Design review of a minibinder against a cytoplasmic protein

The starting design was a 64-residue minibinder that lay against its target, a cytoplasmic protein, mainly through its first and third helices.

Target sequence: MSSTSYAEKYRHIDFRKNPEQYCIGKGEQGVLIAEPYKSEILPHWRFKTPEIAKDSAARIYELFLNYKKVNDFVGMDMARKFLQMGFTRSRRYANHSSGRKYVNNKKQPQEEHSEQSEKAKSAAVFLEFLRKVKNDEVYKKLYAAHKKLEKNRIPDDY

Starting design: MTLYEFIQKNYDFLKKQIEKADVSDKEELYKMAKKALEDAKEDVKNGGSIENFLDALLDIYEEY

Here is the predicted structure of the unmutated complex.
């Protein structure tokens, strides 16, 4: 499902009031769309430096634990999506393949290596907290339950 | 809410985050955000998607 299709279907739903309508999707699908959780978590999502990424990931994990405390699966899964996005986007910059602005104008090897190292450190930080979420027994239980709910909710052809 | 209202809401939210940010280069971030908004409105007007807008927002959030 494209981001446009996800937004068309879900942008006006309050998932705190209607958690049964939440679609987990693939990867970080809907991370910038699903409210109120996007607006609650996004202000804490930062990763320009490893130090910033560490504070960001820790704060997002704290939100995950707060959502867990009140059995708010959608909030828990949205926090997971933000941690995953922090990992995937930091890793994209660390892999060097995305940075064309350094290719033809004699990009300094030392600068290039330093930036890759910094982004790799940021990615590792998000991955550490992502693993904590994915290994959380309550999260795993609620995730499985929600997948069952999604399967049973779809009336088309089955 | 319409897709136009969704785009505007996300732009306004981004501006609030930039204002709070402790960075020296806010004027450049505001320019990037304004361009993303204008491009997104034109894309939606022409029946296009919001994928470029969302990607542009993420690129901006990555700068600080």
């Amino acid at each position: 499902m494209s981001s446009t299709s996800y937004a068309e279907k879900y942008r006006h739903i309050d998932f705190r009031k209607n958690p049964e309508q939440y679609c987990i999707g693939k990867g970080e699908q809907g991370v910038l769309i699903a409210e109120p959780y996007k607006s609650e978590i996004l202000p804490h999502w930062r990763f320009k430096t490893p130090e910033i990424a560490k504070d960001s990931a820790a704060r997002i994990y704290e939100l995950f634990l707060n959502y867990k405390k009140v059995n708010d699966f959608v909030g828990m899964d949205m926090a997971r999506k933000f941690l995953q996005m922090g990992f995937t986007r930091s890793r994209r910059y660390a892999n060097h393949s995305s940075g064309r602005k350094y290719v033809n104008n004699k990009k300094q090897p030392q600068e290039e290596h330093s930036e890759q190292s910094e982004k790799a450190k940021s990615a590792a930080v998000f991955l550490e907290f992502l693993r904590k979420v994915k290994n959380d027994e309550v999260y795993k239980k609620l995730y499985a339950a929600h997948k069952k709910l999604e399967k049973n909710r779809i009336p088309d052809d089955y | 809410m319409t897709l136009y209202e969704f785009i505007q809401k996300n732009y306004d939210f981004l501006k609030k985050q930039i204002e709070k940010a402790d960075v020296s280069d806010k004027e450049e971030l505001y320019k990037m955000a304004k361009k993303a908004l204008e491009d997104a409105k034109e894309d939606v007007k022409n029946g296009g998607s919001i994928e470029n807008f969302l990607d542009a927002l993420l690129d901006i959030y990555e700068e600080y």

All structures and binding effects described here were computed, not measured in an experiment.

On binder helix 1, L3 and F6 rested against target R11, N10 hydrogen-bonded to target K38, and F13 covered target S39, L42 and P43. On helix 3, I50 and E51 met the target's N-terminus, while L54, L58 and Y61 lay across a largely nonpolar surface formed by target L32, L42, W45 and M85. The binder's D55, D59 and E62 all formed salt bridges with target R89. Each mutant was built on the working design, meaning the best one so far, and compared with it. Mutations were carried forward only where stated.

The predicted effect of E51H on binding was detrimental. The helix 3 glutamate had rested against target S3 and hydrogen-bonded to its backbone, whereas histidine only grazed S3 and T4. The binder's I50 also lost its hold on those residues, suggesting that the glutamate helped seat this whole end of the helix.

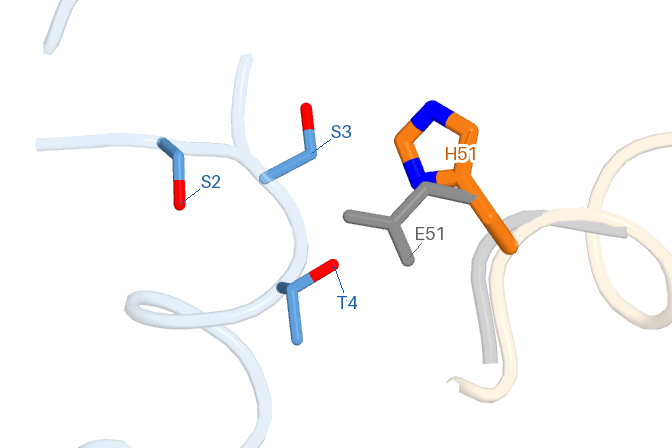
E51H near target S2, S3 and T4, with the old side chain in gray, the new one in orange and target residues in blue. Each close-up shows one of several predicted models, with close polar atoms joined by dashes; only those that persist from model to model count as bonds in the text.

With N10D+E62I present, the binder's hold was predicted to loosen sharply. N10 had bonded to target K38, and E62 had engaged target W45, F47, R89 and Y93. The mutant could not be placed reliably, so its contacts were unknown. Isoleucine cannot supply glutamate's salt bridge or hydrogen bond, but either mutation could have been responsible.

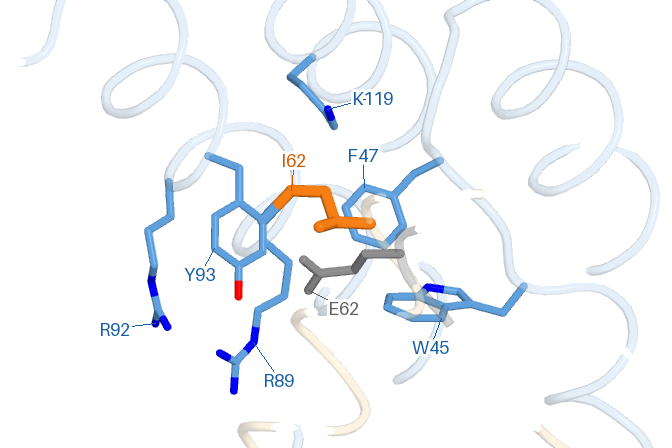
E62I among target W45, F47, R89 and Y93.

Under E62P+Y64L, the modelled interaction was disfavored. Proline stayed against target F47 and Y93 but gave up W45, the R89 salt bridge and the Y93 hydrogen bond. The binder's terminal L64 bonded through its backbone to target R46, where tyrosine had rested, and distant contacts with target S3, S39 and P43 were lost. Proline may have distorted the end of helix 3 and shifted the binder.

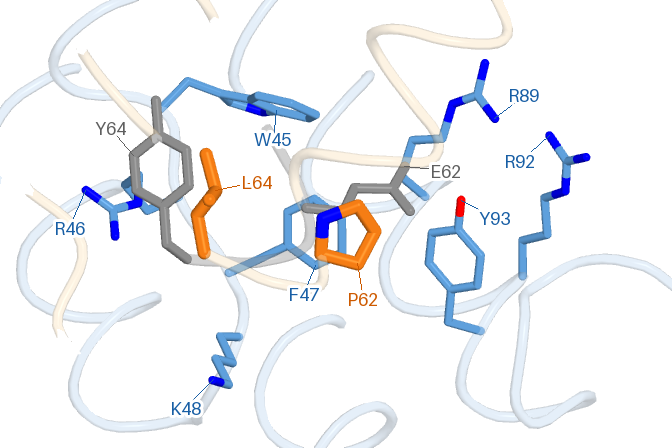
E62P+Y64L with target W45, R46, F47, K48, R89 and Y93.

F13K+E51L registered a large drop in predicted affinity. No dependable complex emerged. The pair put a charge where the helix 1 phenylalanine had covered target L42 and P43, and removed the glutamate that bonded to the backbone of target S3. Both changes were plausibly costly.

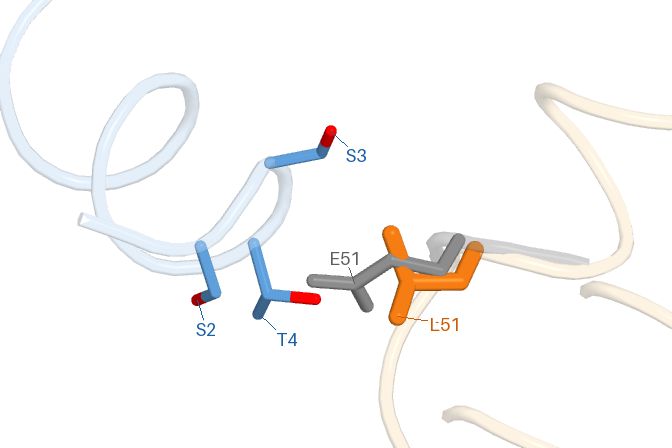
E51L, laid onto the earlier design's pose, beside target S2, S3 and T4.

L58N was expected to bind the target far less well. Leucine had sat in the middle of the helix 3 face, touching target L32, W45, M85 and R89, and with asparagine the binding arrangement became uncertain. A small polar amide was probably a poor substitute for hydrocarbon in this mostly greasy site.

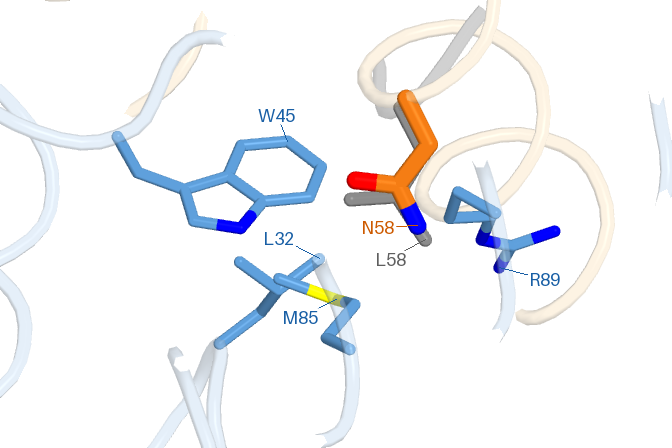
L58N amid target L32, W45, M85 and R89.

The computed effect of F6Y was strongly detrimental. The helix 1 phenylalanine had lain against target R11 and I33, and no trustworthy placement was found for the mutant. Since tyrosine adds only a hydroxyl, the site may have lacked either room or a hydrogen-bond partner for it.

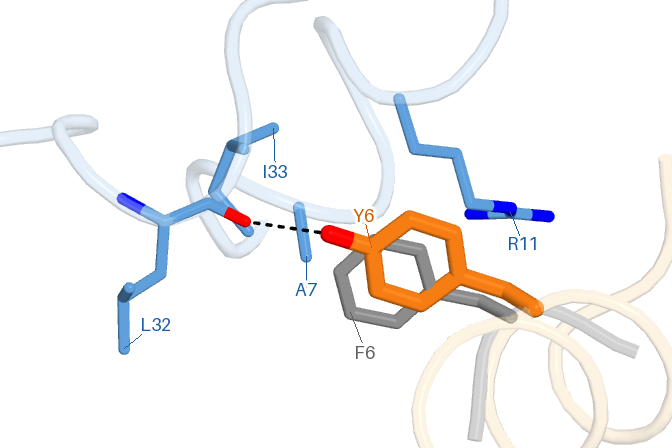
F6Y beside target A7, R11, L32 and I33.

Given E62D+E63D, the predicted grip on the target weakened greatly. D62 kept the salt bridge to target R89 and the hydrogen bond to Y93, and D63 kept a backbone bond to target K48. The shorter residue 62 did lose its packing against target W45 and R89. Aspartate's low helix propensity may have added to the cost, as the contacts alone hardly explained its size.

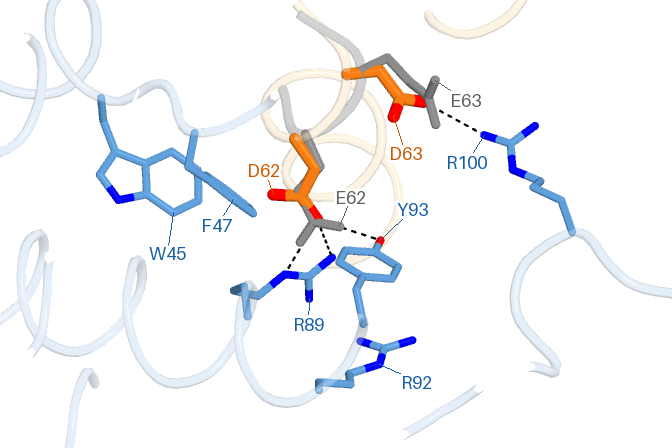
E62D+E63D with target W45, F47, R89 and Y93.

Under T2S+F6K, the computed interaction was heavily disfavored. The binder's T2, in the opening loop, had only skimmed target R11, whereas F6 had been well seated against target R11 and I33. The mutant's position could not be established. Lysine was the likelier cause, since tyrosine had already suggested that position 6 took polar groups badly, though T2S was not tested alone.

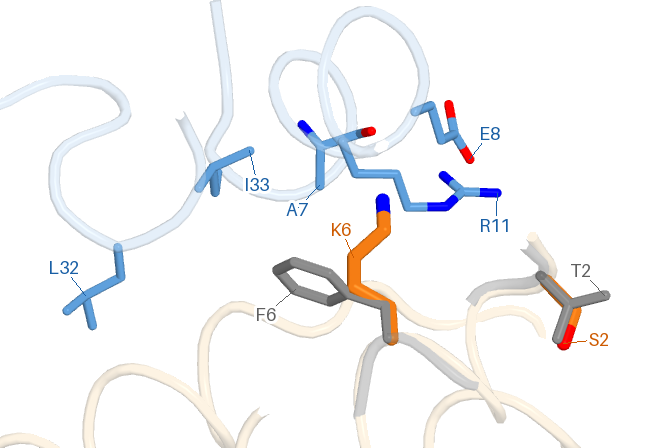
T2S+F6K, laid onto the earlier design's pose, near target A7, E8, R11, L32 and I33.

Predicted affinity went down with I50V+E63K. Valine, one carbon smaller, lost isoleucine's contacts with target S3 and T4 and merely brushed A7. At the other end of helix 3, K63 no longer made the backbone bond to target K48. Both ends had lost contacts, so neither mutation could be singled out.

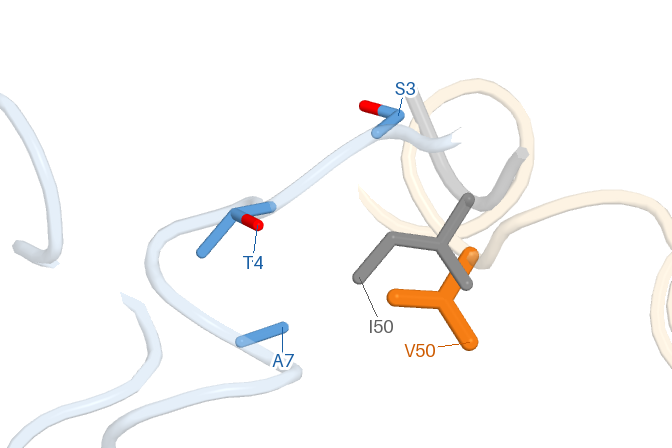
I50V beside target S3, T4 and A7.

The F13W+D55E mutant was predicted to bind much worse. Its placement was too uncertain to yield contacts. Tryptophan may have been too bulky for the patch of target S39, L42 and P43 that phenylalanine had covered. Glutamate kept the charge at binder position 55, but its extra length could have disturbed the pairing with target R89.

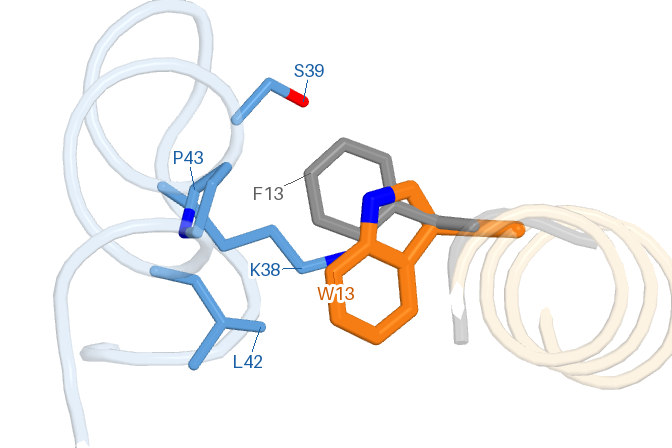
F13W near target K38, S39, L42 and P43.

The effect of L3M on predicted binding was favorable. At the start of helix 1, leucine had rested only on target R11, while methionine also reached target A7 and E8. Its longer, unbranched chain probably lay more easily along the target's helix. Farther off, binder D55 gained a salt bridge to target R92, and binder E62 left target R89 and its Y93 hydrogen bond to pair with target K119. L3M was carried into the working design.

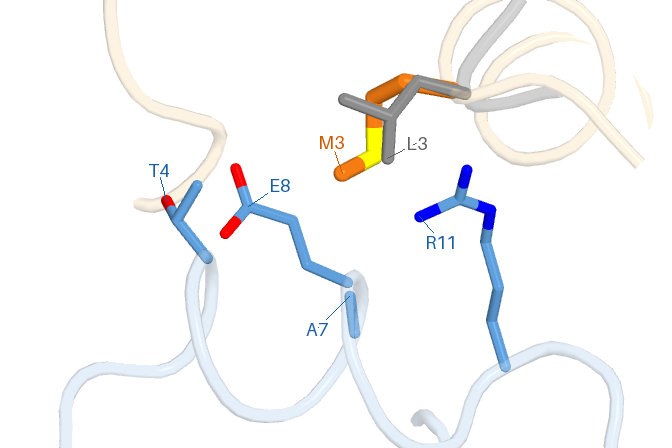
L3M alongside target T4, A7, E8 and R11.

With D55N+Y64L added, the binder's hold was predicted to tighten. N55 gave up the salt bridges to target R89 and R92, keeping only a glancing contact with R89, while binder E62 returned from target K119 to R89. At the C-terminus, L64 lay against target R46, where Y64 in the working design had made a backbone hydrogen bond. Less crowding of acids around R89 or better terminal packing could have accounted for the gain. Both mutations joined L3M in the working design.

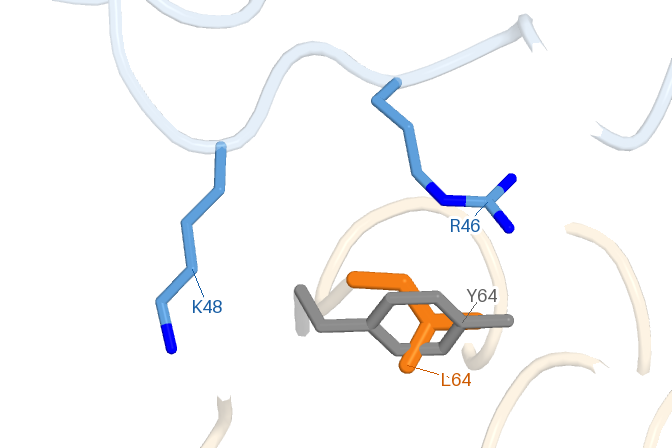
Y64L beside target R46 and K48.

In the Q17E+I50E mutant, the modelled interaction was less favorable. On helix 1, E17 traded glutamine's contact with target P43 for a salt bridge to target R46. E50 left target T4, hydrogen-bonded to S5 and the backbone of A7, and settled against A7 and I33. Meanwhile binder F6 lost target I33, F13 lost target S39, and E51 lost its bond to target S3. The new polar contacts apparently did not repay the disturbance to the old ones.

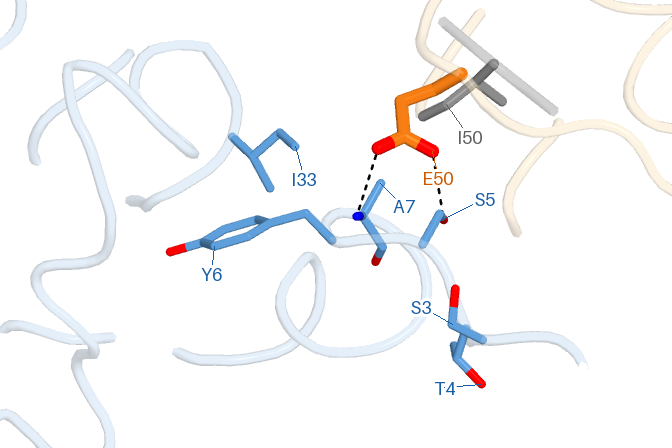
I50E among target S3, T4, S5, A7 and I33.

K16E+E62S registered a rise in predicted affinity. Position 16 on helix 1 had no lasting contact with the target before or after. S62 surrendered the salt bridge to target R89 but sat against target F47 and Y93, while binder D59 gained a hydrogen bond to Y93 and I50 regained target S3. The small serine may have let Y93 approach D59, although a charge effect from K16E could not be excluded. Both mutations were kept in the working design.

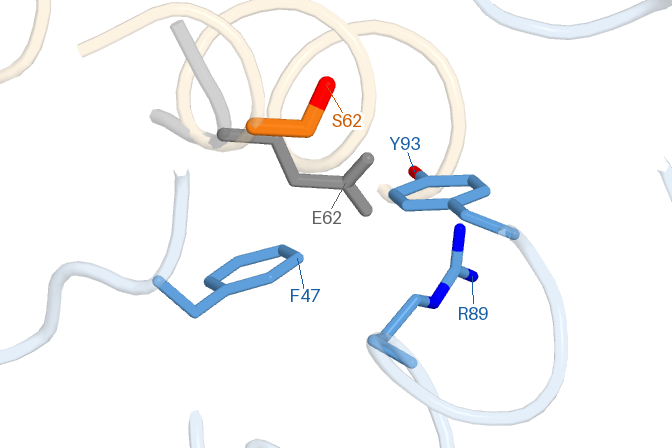
E62S with target F47, R89 and Y93.

E19A+D59E was expected to bind less well. Binder residue 19, on helix 1, made no steady contact in either form. E59 preserved the salt bridge to target R89 but lost the hydrogen bond to target Y93, and binder S62 lost touch with Y93 too. Aspartate's shorter reach seemed better suited to serving both target residues at once.

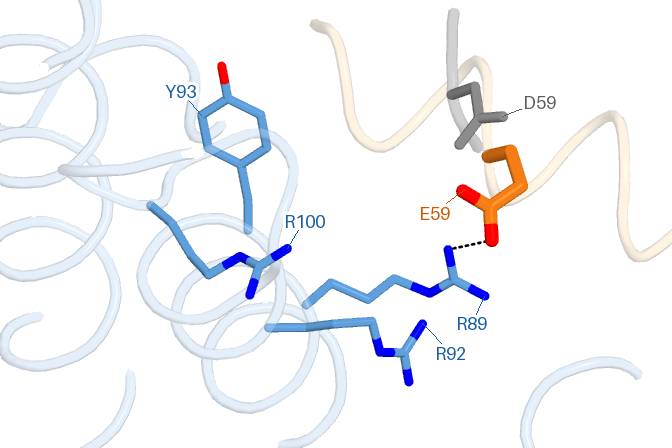
D59E near target R89, R92 and Y93.

S62T had a detrimental effect on computed binding. Threonine kept serine's contact with target F47 but not with Y93. Binder D59 also lost its bond to Y93, and I50 slipped off target S3. One added methyl group thus appeared enough to upset the close arrangement around the target's tyrosine.

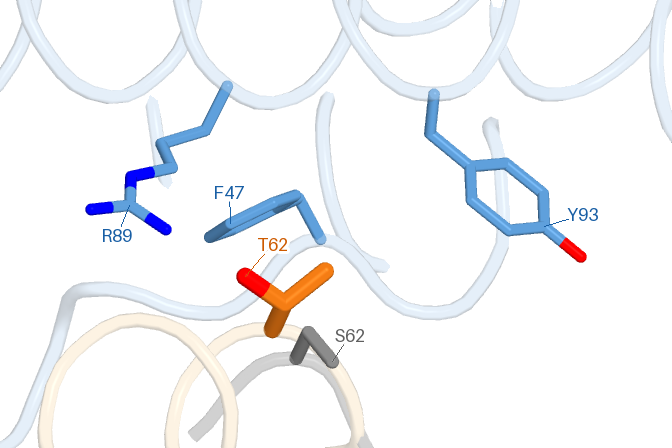
S62T with target F47, R89 and Y93.

Once I50Y+E51L was present, the predicted hold loosened markedly. Tyrosine spread beyond target S3 and T4 to A7 and I33, and hydrogen-bonded to the backbone of S3. L51 lost glutamate's bond to that backbone and scarcely met S3, while binder M1 and F13 lost packing against target R11 and S39, respectively. The larger ring may have displaced helix 1, and losing E51 had already been costly with histidine.

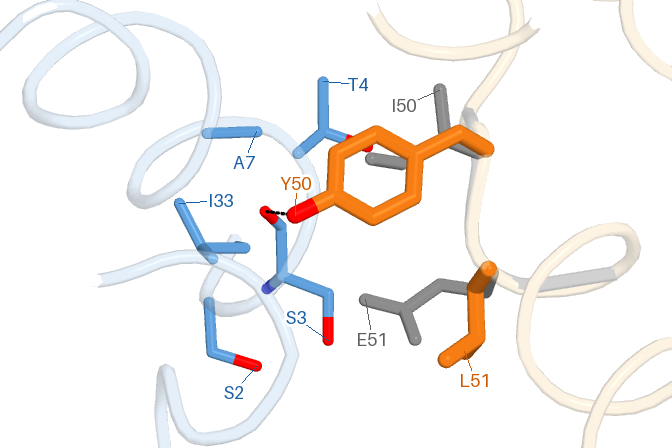
I50Y+E51L beside target S3, T4, A7 and I33.

Under L58M+S62L, interaction with the target was predicted to be strongly disfavored. M58 touched the same target residues as leucine had, namely L32, W45, M85 and R89. L62 stayed on target F47 but exchanged Y93 for R89. Binder D59 lost its bonds to both R89 and Y93, and L64 came away from target R46. Bulk at position 62 probably disrupted that polar network, though a poorer fit of methionine remained possible.

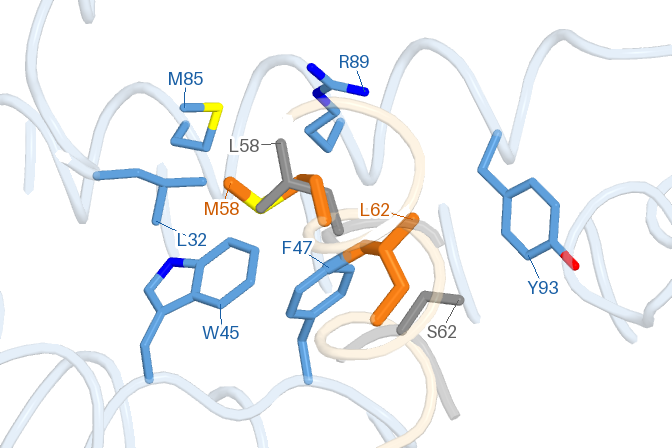
L58M+S62L amid target L32, W45, F47, M85, R89 and Y93.

Computed affinity fell with L54M+Y61F. On helix 3, M54 still met target L32, and F61 kept target L42 and W45 while adding R46. The losses lay elsewhere, in the packing of binder M1 and F13 against target R11 and S39 and in the salt bridge from D59 to target R89. The local contacts did not explain the result, which may have reflected a small shift of the whole binder.

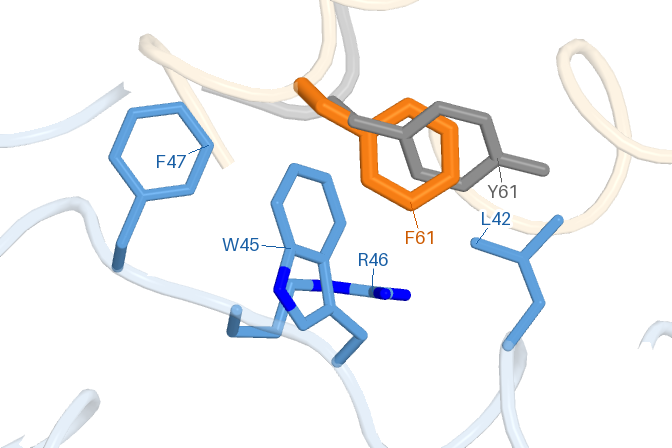
Y61F beside target L42, W45, R46 and F47.

The best design overall carried L3M+K16E+D55N+E62S+Y64L. It was predicted to bind far better than the starting design, and its interface was modelled with confidence.

Final design: MTMYEFIQKNYDFLKEQIEKADVSDKEELYKMAKKALEDAKEDVKNGGSIENFLNALLDIYSEL

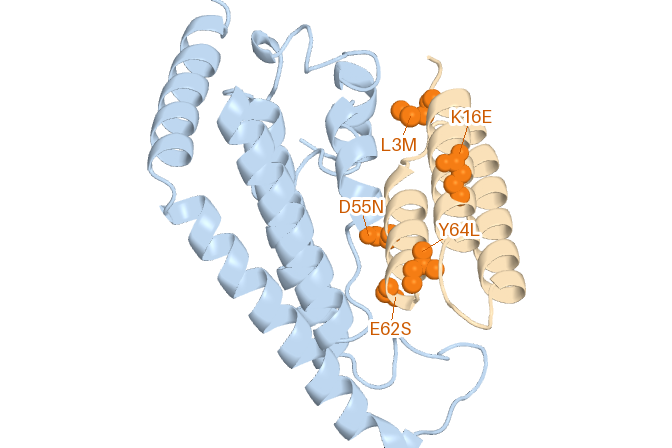
The whole final complex, with the target in pale blue, the binder in pale orange and the side chains that differ from the start as orange spheres.

The predictions favored a binder with a closely fitted nonpolar face on each of two helices. On helix 3, that meant L54, L58 and Y61 over target L32, L42, W45 and M85. On helix 1, it meant phenylalanine at position 6 against target R11 and I33, phenylalanine at 13 against target L42 and P43, and a flexible methionine at 3 along target A7, E8 and R11. L3M was the only gain traced to a single mutation.

Around that core, the models preferred I50 and E51 at the target's N-terminus, and aspartate at 59 to link target R89 and Y93, with a small serine beside it at 62. A neutral N55 near target R89 and L64 on target R46 did well together, so surrounding R89 with acids appeared unnecessary. The predictions argued against polar side chains at binder positions 6 and 58, replacing E51, and exchanging S62 for threonine or leucine. Less certainly, because the mutations came in pairs, they also argued against charge or extra bulk at 13, changing I50, lengthening D59, and proline, aspartate or isoleucine at 62. Added contacts tended not to help when the established ones were lost in exchange.